# Designing a minibinder against PAI 1

The target was protease synthase and sporulation negative regulatory protein PAI 1: MSEPVIRPARPDDAAALAVLGRQTFIDTFVTGFGIPYPTADLTMFLDASFNAEAITKKLAEPGAAWWVAEREGELLAFANAGPNTLPHPDGRASHAELRRLYVGKQAQGLGLGTKLLKISLDWMEAHSDGPLWIGVWSGNLKAQKLYAAYGFEKAGEYQYPVGAWMDDEFILRRG

The starting binder had 68 residues: SKALEQFIEEFEEILEAFFQILKKIFKYYEKKLKQGGTEEDFLEFLDLLERAFKAFFKFLEKLFEDAQ

Computed backbone of the complex, before any changes:
């Protein structure tokens, strides 16, 4: 197998990103962590969040950046950063947030998560006029430890809707 | 040893996720009770609990298999 290539996302990646994002959400939160989302809430959330039209709009968001890891025409992982949206009282839209960092199940163990994280953090440092922000699920201890190794600390909590189901998330801050 | 340390770390990760899921399931059902609490709400609560416990024991089985 050739080595994966990391590049900026393009508008024509939207359909593949929607497929990858949908499957990675399921593999991570549903099968991987076992969060028992009610079926109707999960279906509604996935259909609204991970479709080509929704991803196309997010790719075009002013001030956002997207990166993909690609191998032989297949998207293996992606990261997205942009203006802060987390509801911390010290947070501002002029700060940068890491919004998603997804590595496909079949692409695990290739170091893509760390590579995408480093690229994302470099971009966020260059584009934030203050702290860097990450939201992370409260039960994802592994990701919390990873972000702590890069200087992030818990600064707050918020709820992330999956339909009517609300995931308890931590707000992490660096700076 | 490193193998034992990694086993304990993975076990802690599984436990933390399970604890957060249980806490959310009980908070979710508590909210339903305050809004009237139907029989359908109770059956949903039982279904959520069953799914959470099934996943937890599956993860534990895999952890012990990988350690042996």
């Amino acid at each position: 197998m050739s080595e994966p290539v990391i590049r900026p996302a393009r508008p024509d990646d939207a359909a593949a990103l929607a497929v990858l994002g949908r499957q990675t959400f399921i593999d991570t939160f549903v099968t991987g962590f076992g969060i028992p989302y009610p079926t109707a809430d999960l279906t509604m959330f996935l259909d609204a969040s991970f479709n080509a039209e929704a991803i196309t709009k997010k790719l075009a968001e002013p001030g956002a950046a997207w990166w993909v890891a690609e191998r032989e025409g297949e998207l293996l992982a992606f990261a997205n950063a942009g203006p802060n949206t987390l509801p911390h009282p010290d947070g501002r839209a002029s700060h940068a947030e890491l919004r998603r960092l997804y590595v496909g199940k079949q692409a695990q163990g290739l170091g893509l998560g760390t590579k995408l994280l480093k690229i994302s953090l470099d971009w966020m440092e260059a584009h934030s006029d203050g702290p860097l922000w990450i939201g992370v699920w409260s039960g994802n201890l592994k990701a919390q430890k990873l972000y702590a190794a890069y200087g992030f600390e818990k600064a707050g909590e918020y709820q992330y809707p999956v339909g009517a189901w609300m995931d308890d998330e931590f707000i992490l801050r660096r700076g | 040893s490193k193998a034992l340390e990694q086993f304990i770390e993975e076990f802690e990760e599984i436990l933390e996720a399970f604890f957060q899921i249980l806490k959310k399931i009980f908070k979710y059902y508590e909210k339903k009770l305050k809004q009237g609490g139907t029989e359908e709400d109770f059956l949903e609560f039982l279904d959520l609990l069953e799914r959470a416990f099934k996943a937890f024991f599956k993860f534990l089985e895999k952890l012990f298999e990988d350690a042996q």

The site ran from a target ridge at G32 to P38, across W137, to L141, K142 and K145, with W165 to D168 alongside. Binder helix 1 spanned the site, while helix 2 lay against the ridge. All structures and binding effects here were computed, so they are plausible estimates, not measurements.

## Step 1: I21L and R51W

Carrying I21L and R51W, the binder was predicted to bind far more weakly than the starting design, which remained the current lead. I21 had rested on target I35, P36 and W137, and R51 had hydrogen-bonded to the target's Y37 backbone. The variant could not be placed reliably, leaving the cause unresolved.

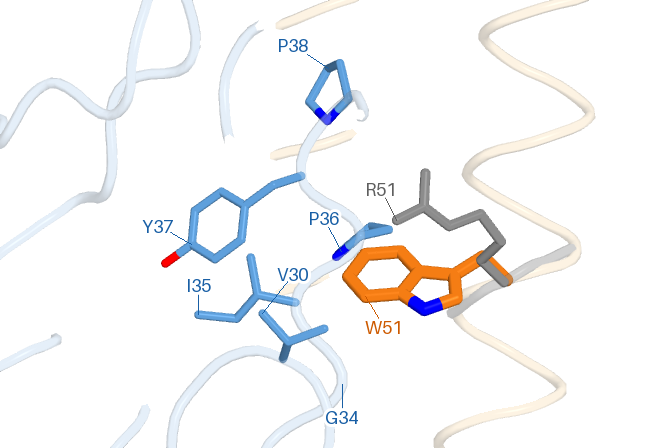
R51W overlaid on the earlier pose near target P36 and Y37, with the old side chain gray, the new orange and target residues blue. Dashes in these pictures mark polar contacts in a single prediction; the text goes by what most predictions agree on, which may be fewer bonds.

## Step 2: E16F and F59R

Compared with the current lead, the binder carrying E16F and F59R gained predicted affinity and replaced it. F16 covered target G139 as well as L141. R59 traded some packing for a hydrogen bond to the target's G32 backbone, and binder A55 met target G34. Either the nonpolar cover or the new bond could have helped.

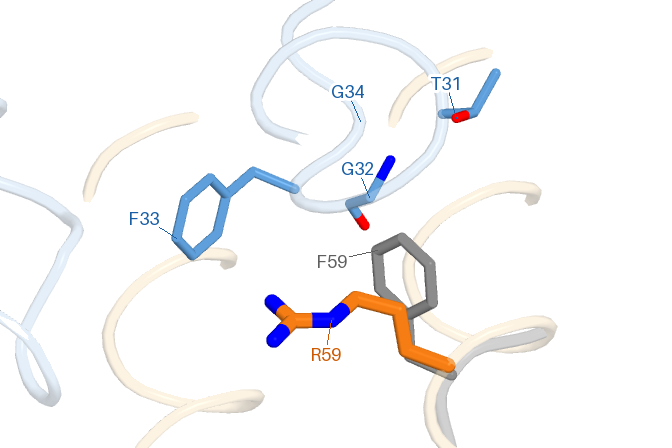
F59R beside target G32, F33 and G34.

## Step 3: F16S and I21V

Under F16S and I21V, the modelled interface weakened, and both were discarded. S16 lost target G139, while V21 retained isoleucine's partners. Both side chains were smaller, so thinner packing may have outweighed new polar contacts elsewhere.

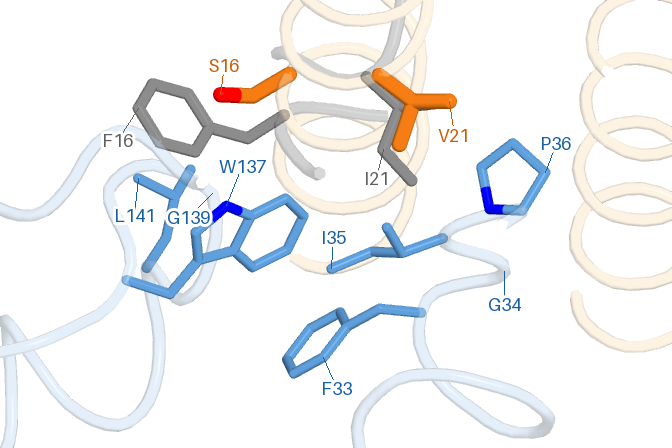
F16S and I21V near target I35, P36, W137 and L141.

## Step 4: E13K and F16K

Carrying E13K and F16K, the binder formed a far weaker predicted interaction than the current lead and was dropped. Both lysines touched target L141, but position 13 lost target K142 and position 16 lost G139. Added positive charge probably suited the target's nearby K142 and K145 poorly.

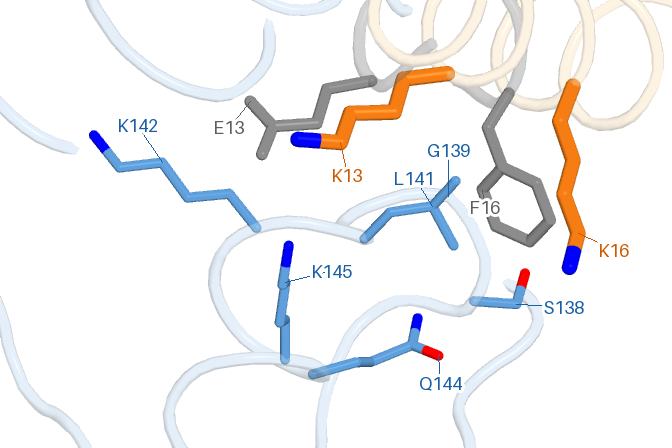
E13K and F16K near target L141, K142 and K145.

## Step 5: F16K

Compared with the current lead, the binder carrying only F16K showed essentially unchanged predicted affinity, so F16 stayed. K16 merely grazed target L141, but binder E13 gained hydrogen bonds to the target backbone, perhaps compensating. This implicated E13K, alone or in combination, in the previous loss.

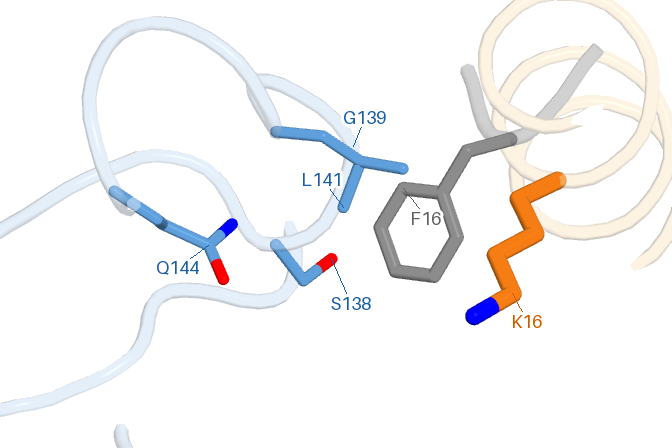
F16K beside target G139 and L141.

## Step 6: E9R and A17P

Under E9R and A17P, the computed interface became weaker, and neither was kept. R9 gave up glutamate's salt bridge with target K145. P17 added contact with target G139, but proline lacks the amide hydrogen that supports a helix, so either change could have been costly.

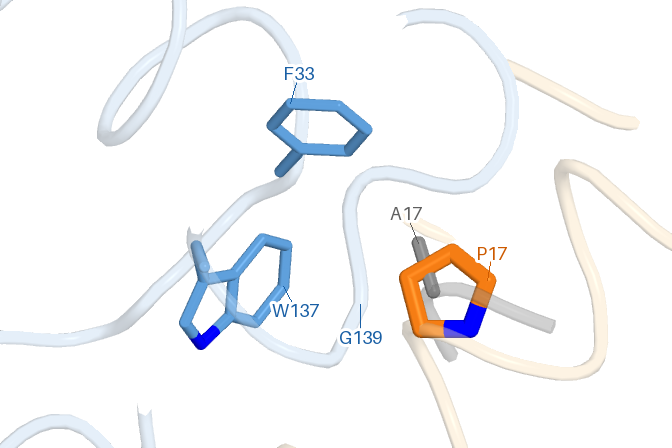
A17P near target F33, W137 and G139.

## Step 7: F16L and A52E

Carrying F16L and A52E, the binder was expected to bind far more weakly, and the current lead stood. L16 preserved contact with target G139 and L141. E52 only skimmed target G34 to P36, suggesting a penalty for bringing an unpaired charge close to that ridge.

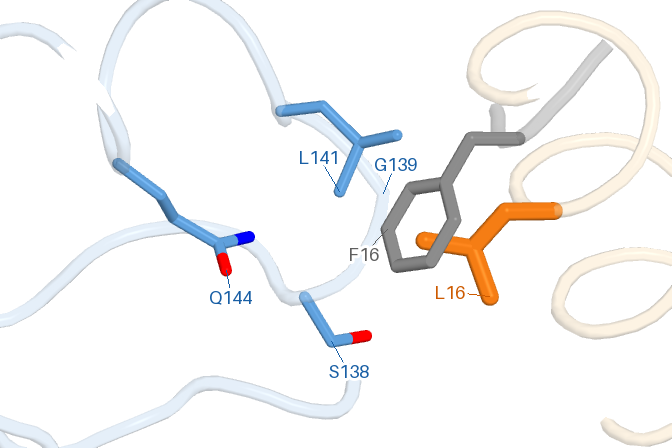
F16L beside target G139 and L141.

## Step 8: A17W and I21S

Against the current lead, the binder carrying A17W and I21S showed a large loss of predicted affinity and was set aside. S21 lost target I35 and W137, W17 lay on target W137 and G139, and the binder shifted. Added bulk beside diminished hydrophobic packing probably disturbed the fit.

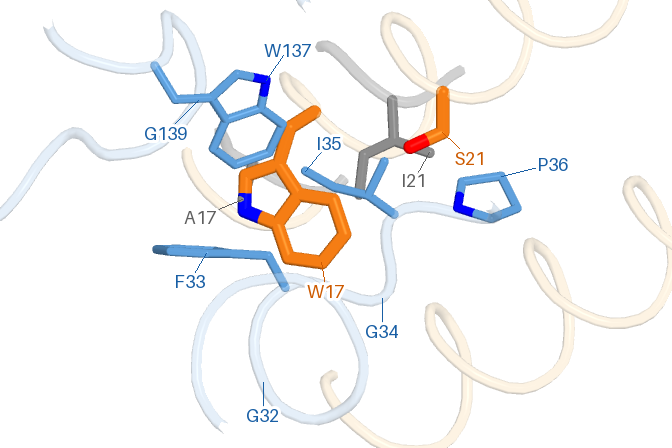
A17W and I21S near target I35, P36 and W137.

## Step 9: E12Q and E13K

Under E12Q and E13K, the predicted interface weakened, so both glutamates stayed. E12 had touched target L141 and paired with K145, whereas Q12 found no lasting partner. K13 again lost target K142. Making this stretch more positive apparently worked against the target's lysines.

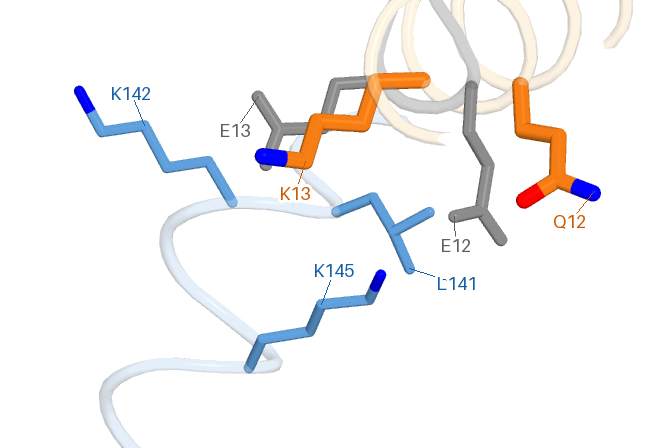
E12Q and E13K near target L141, K142 and K145.

## Step 10: A55Y and R59Y

Carrying A55Y and R59Y, the binder formed a weaker modelled interaction, leaving the current lead in place. Y55 reached target T31 as well as G34, but Y59 lost target F33 and the hydrogen bond to G32. The rings may have been poor compensation for that bond.

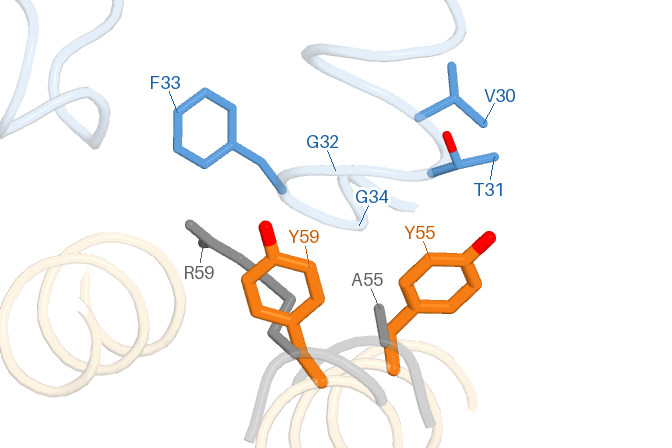
A55Y and R59Y along target T31 to G34.

## Step 11: E12Y and I25V

The binder carrying E12Y and I25V gained predicted affinity over the current lead and succeeded it. Y12 lay on target L141 without the former salt bridge, and V25 only brushed target P36 and W165. Binder K23 gained a salt bridge with target D168. These mixed contacts did not clearly explain the gain.

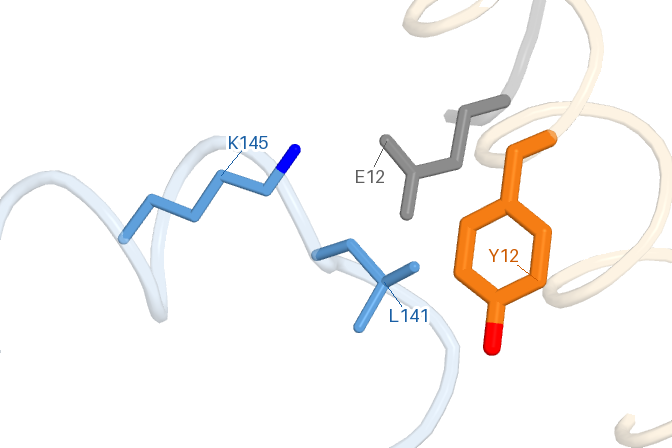
E12Y beside target L141 and K145.

## Step 12: A17V and R59I

Under A17V and R59I, the computed interface was about as strong as before, and neither was adopted. V17 added target F33 and G139, while I59 kept target F33 but lost the backbone hydrogen bond. The effects may have cancelled, or both may have been small.

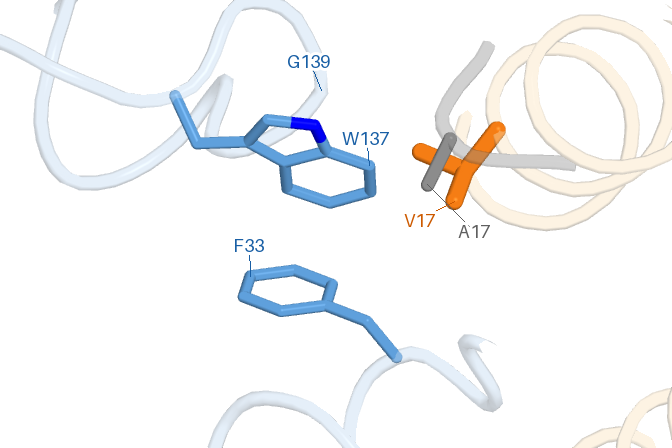
A17V near target F33, W137 and G139.

## Step 13: A17L and R51F

Carrying A17L and R51F, the binder was predicted to bind far more weakly and was rejected. F51 spread over target G34 to P36 but could not hydrogen-bond to Y37. L17 added target F33, yet binder Y12, F16 and Q20 all shed contacts. Both crowding and the missing bond were plausible causes.

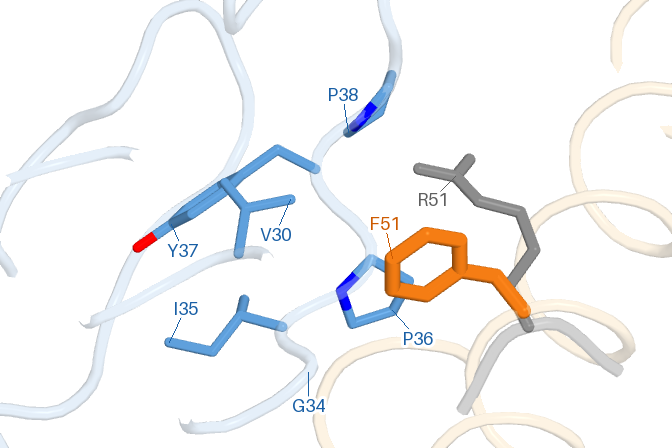
R51F along target G34 to Y37.

## Step 14: A17G and I21A

Compared with the current lead, the binder carrying A17G and I21A lost predicted affinity and went no further. G17 scarcely reached target W137, and A21 retained only target P36. The smaller residues probably underfilled the interface, and glycine may also have loosened the helix.

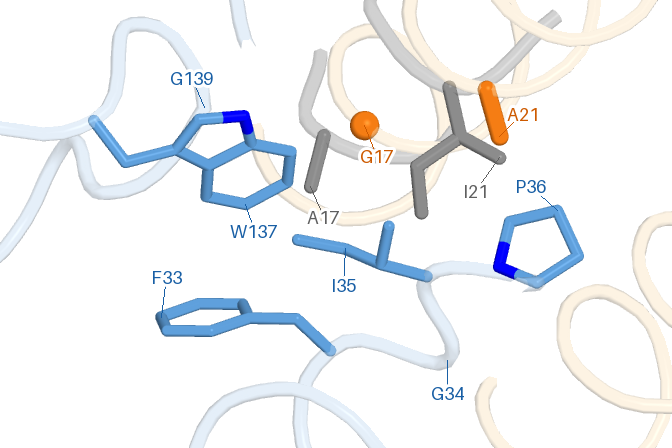
A17G and I21A near target I35, P36 and W137.

## Step 15: E13D

Under E13D, the modelled interface became neither clearly stronger nor weaker, and E13 remained. Aspartate kept both the contact with target L141 and the salt bridge with K145, suggesting that charge mattered more than length here.

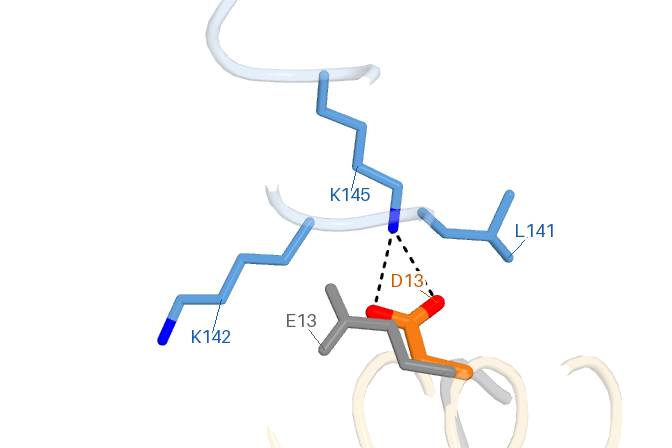
E13D near target L141, K142 and K145.

## Step 16: A17M and K24N

Carrying A17M and K24N, the binder formed a weaker predicted interaction and was not retained. N24 still touched target W165 but lost lysine's bonds to the M166 backbone and D168. M17 added target F33. Asparagine may have been too short, or methionine too bulky.

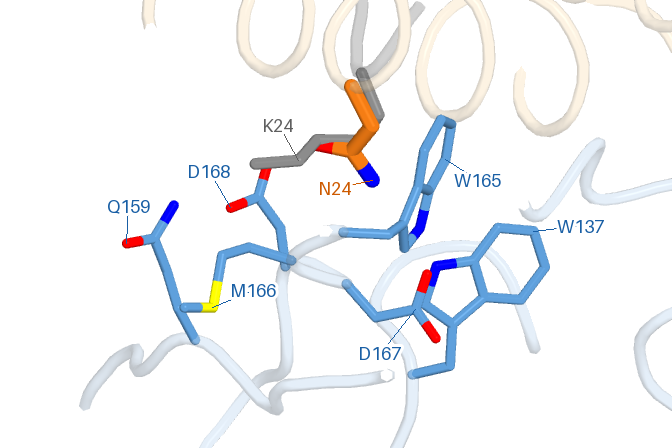
K24N near target W165, M166 and D168.

## Step 17: K24Q

The binder carrying K24Q showed higher predicted affinity than the current lead and took its place. Q24 gave up lysine's bonds but hydrogen-bonded to target W137, D167 and the D168 backbone, while binder K27 replaced K23 in pairing with D168. Glutamine's amide, both donor and acceptor, apparently reached partners that asparagine's could not.

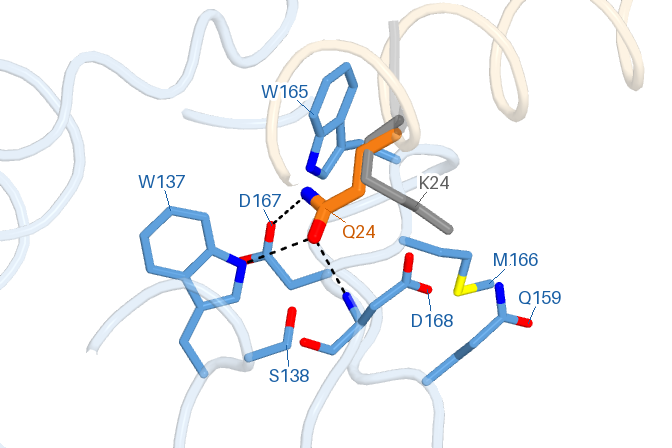
K24Q near target W137, D167 and D168.

## What the target wants from a binder

The best design combined E12Y, E16F, K24Q, I25V and F59R, and its predicted binding was far stronger than at the start: SKALEQFIEEFYEILFAFFQILKQVFKYYEKKLKQGGTEEDFLEFLDLLERAFKAFFKRLEKLFEDAQ

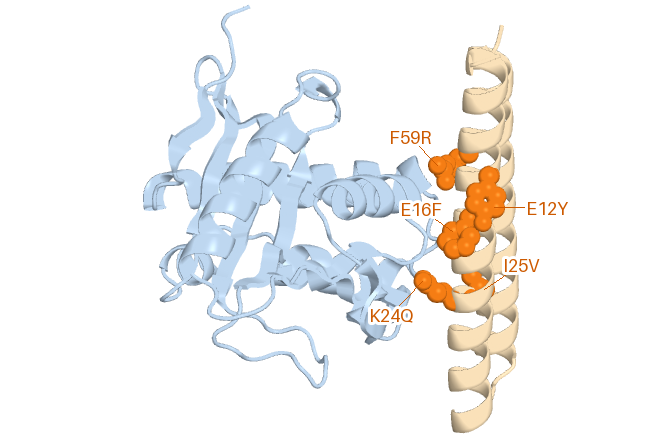
The final complex, with the target pale blue, the binder pale orange and changed side chains as orange spheres.

The predictions favored a hydrophobic center, with binder I21 on target I35, P36 and W137 and a compact residue at 17, alanine or possibly valine. Glutamine at binder position 24, bonding to target W137, D167 and D168, gave the only gain traced to a single change. Near target L141 and K145, the favored binder had acids at 9 and 13 and aromatic rings at 12 and 16, although 16 tolerated lysine. On helix 2, R51 and R59 bonded to the target ridge's backbone, with R59 appearing more replaceable.

Mostly through paired changes, the predictions argued against lysine at binder position 13, shrinking I21, proline, glycine or large residues at 17, aromatic replacements for R51, and glutamate at 52.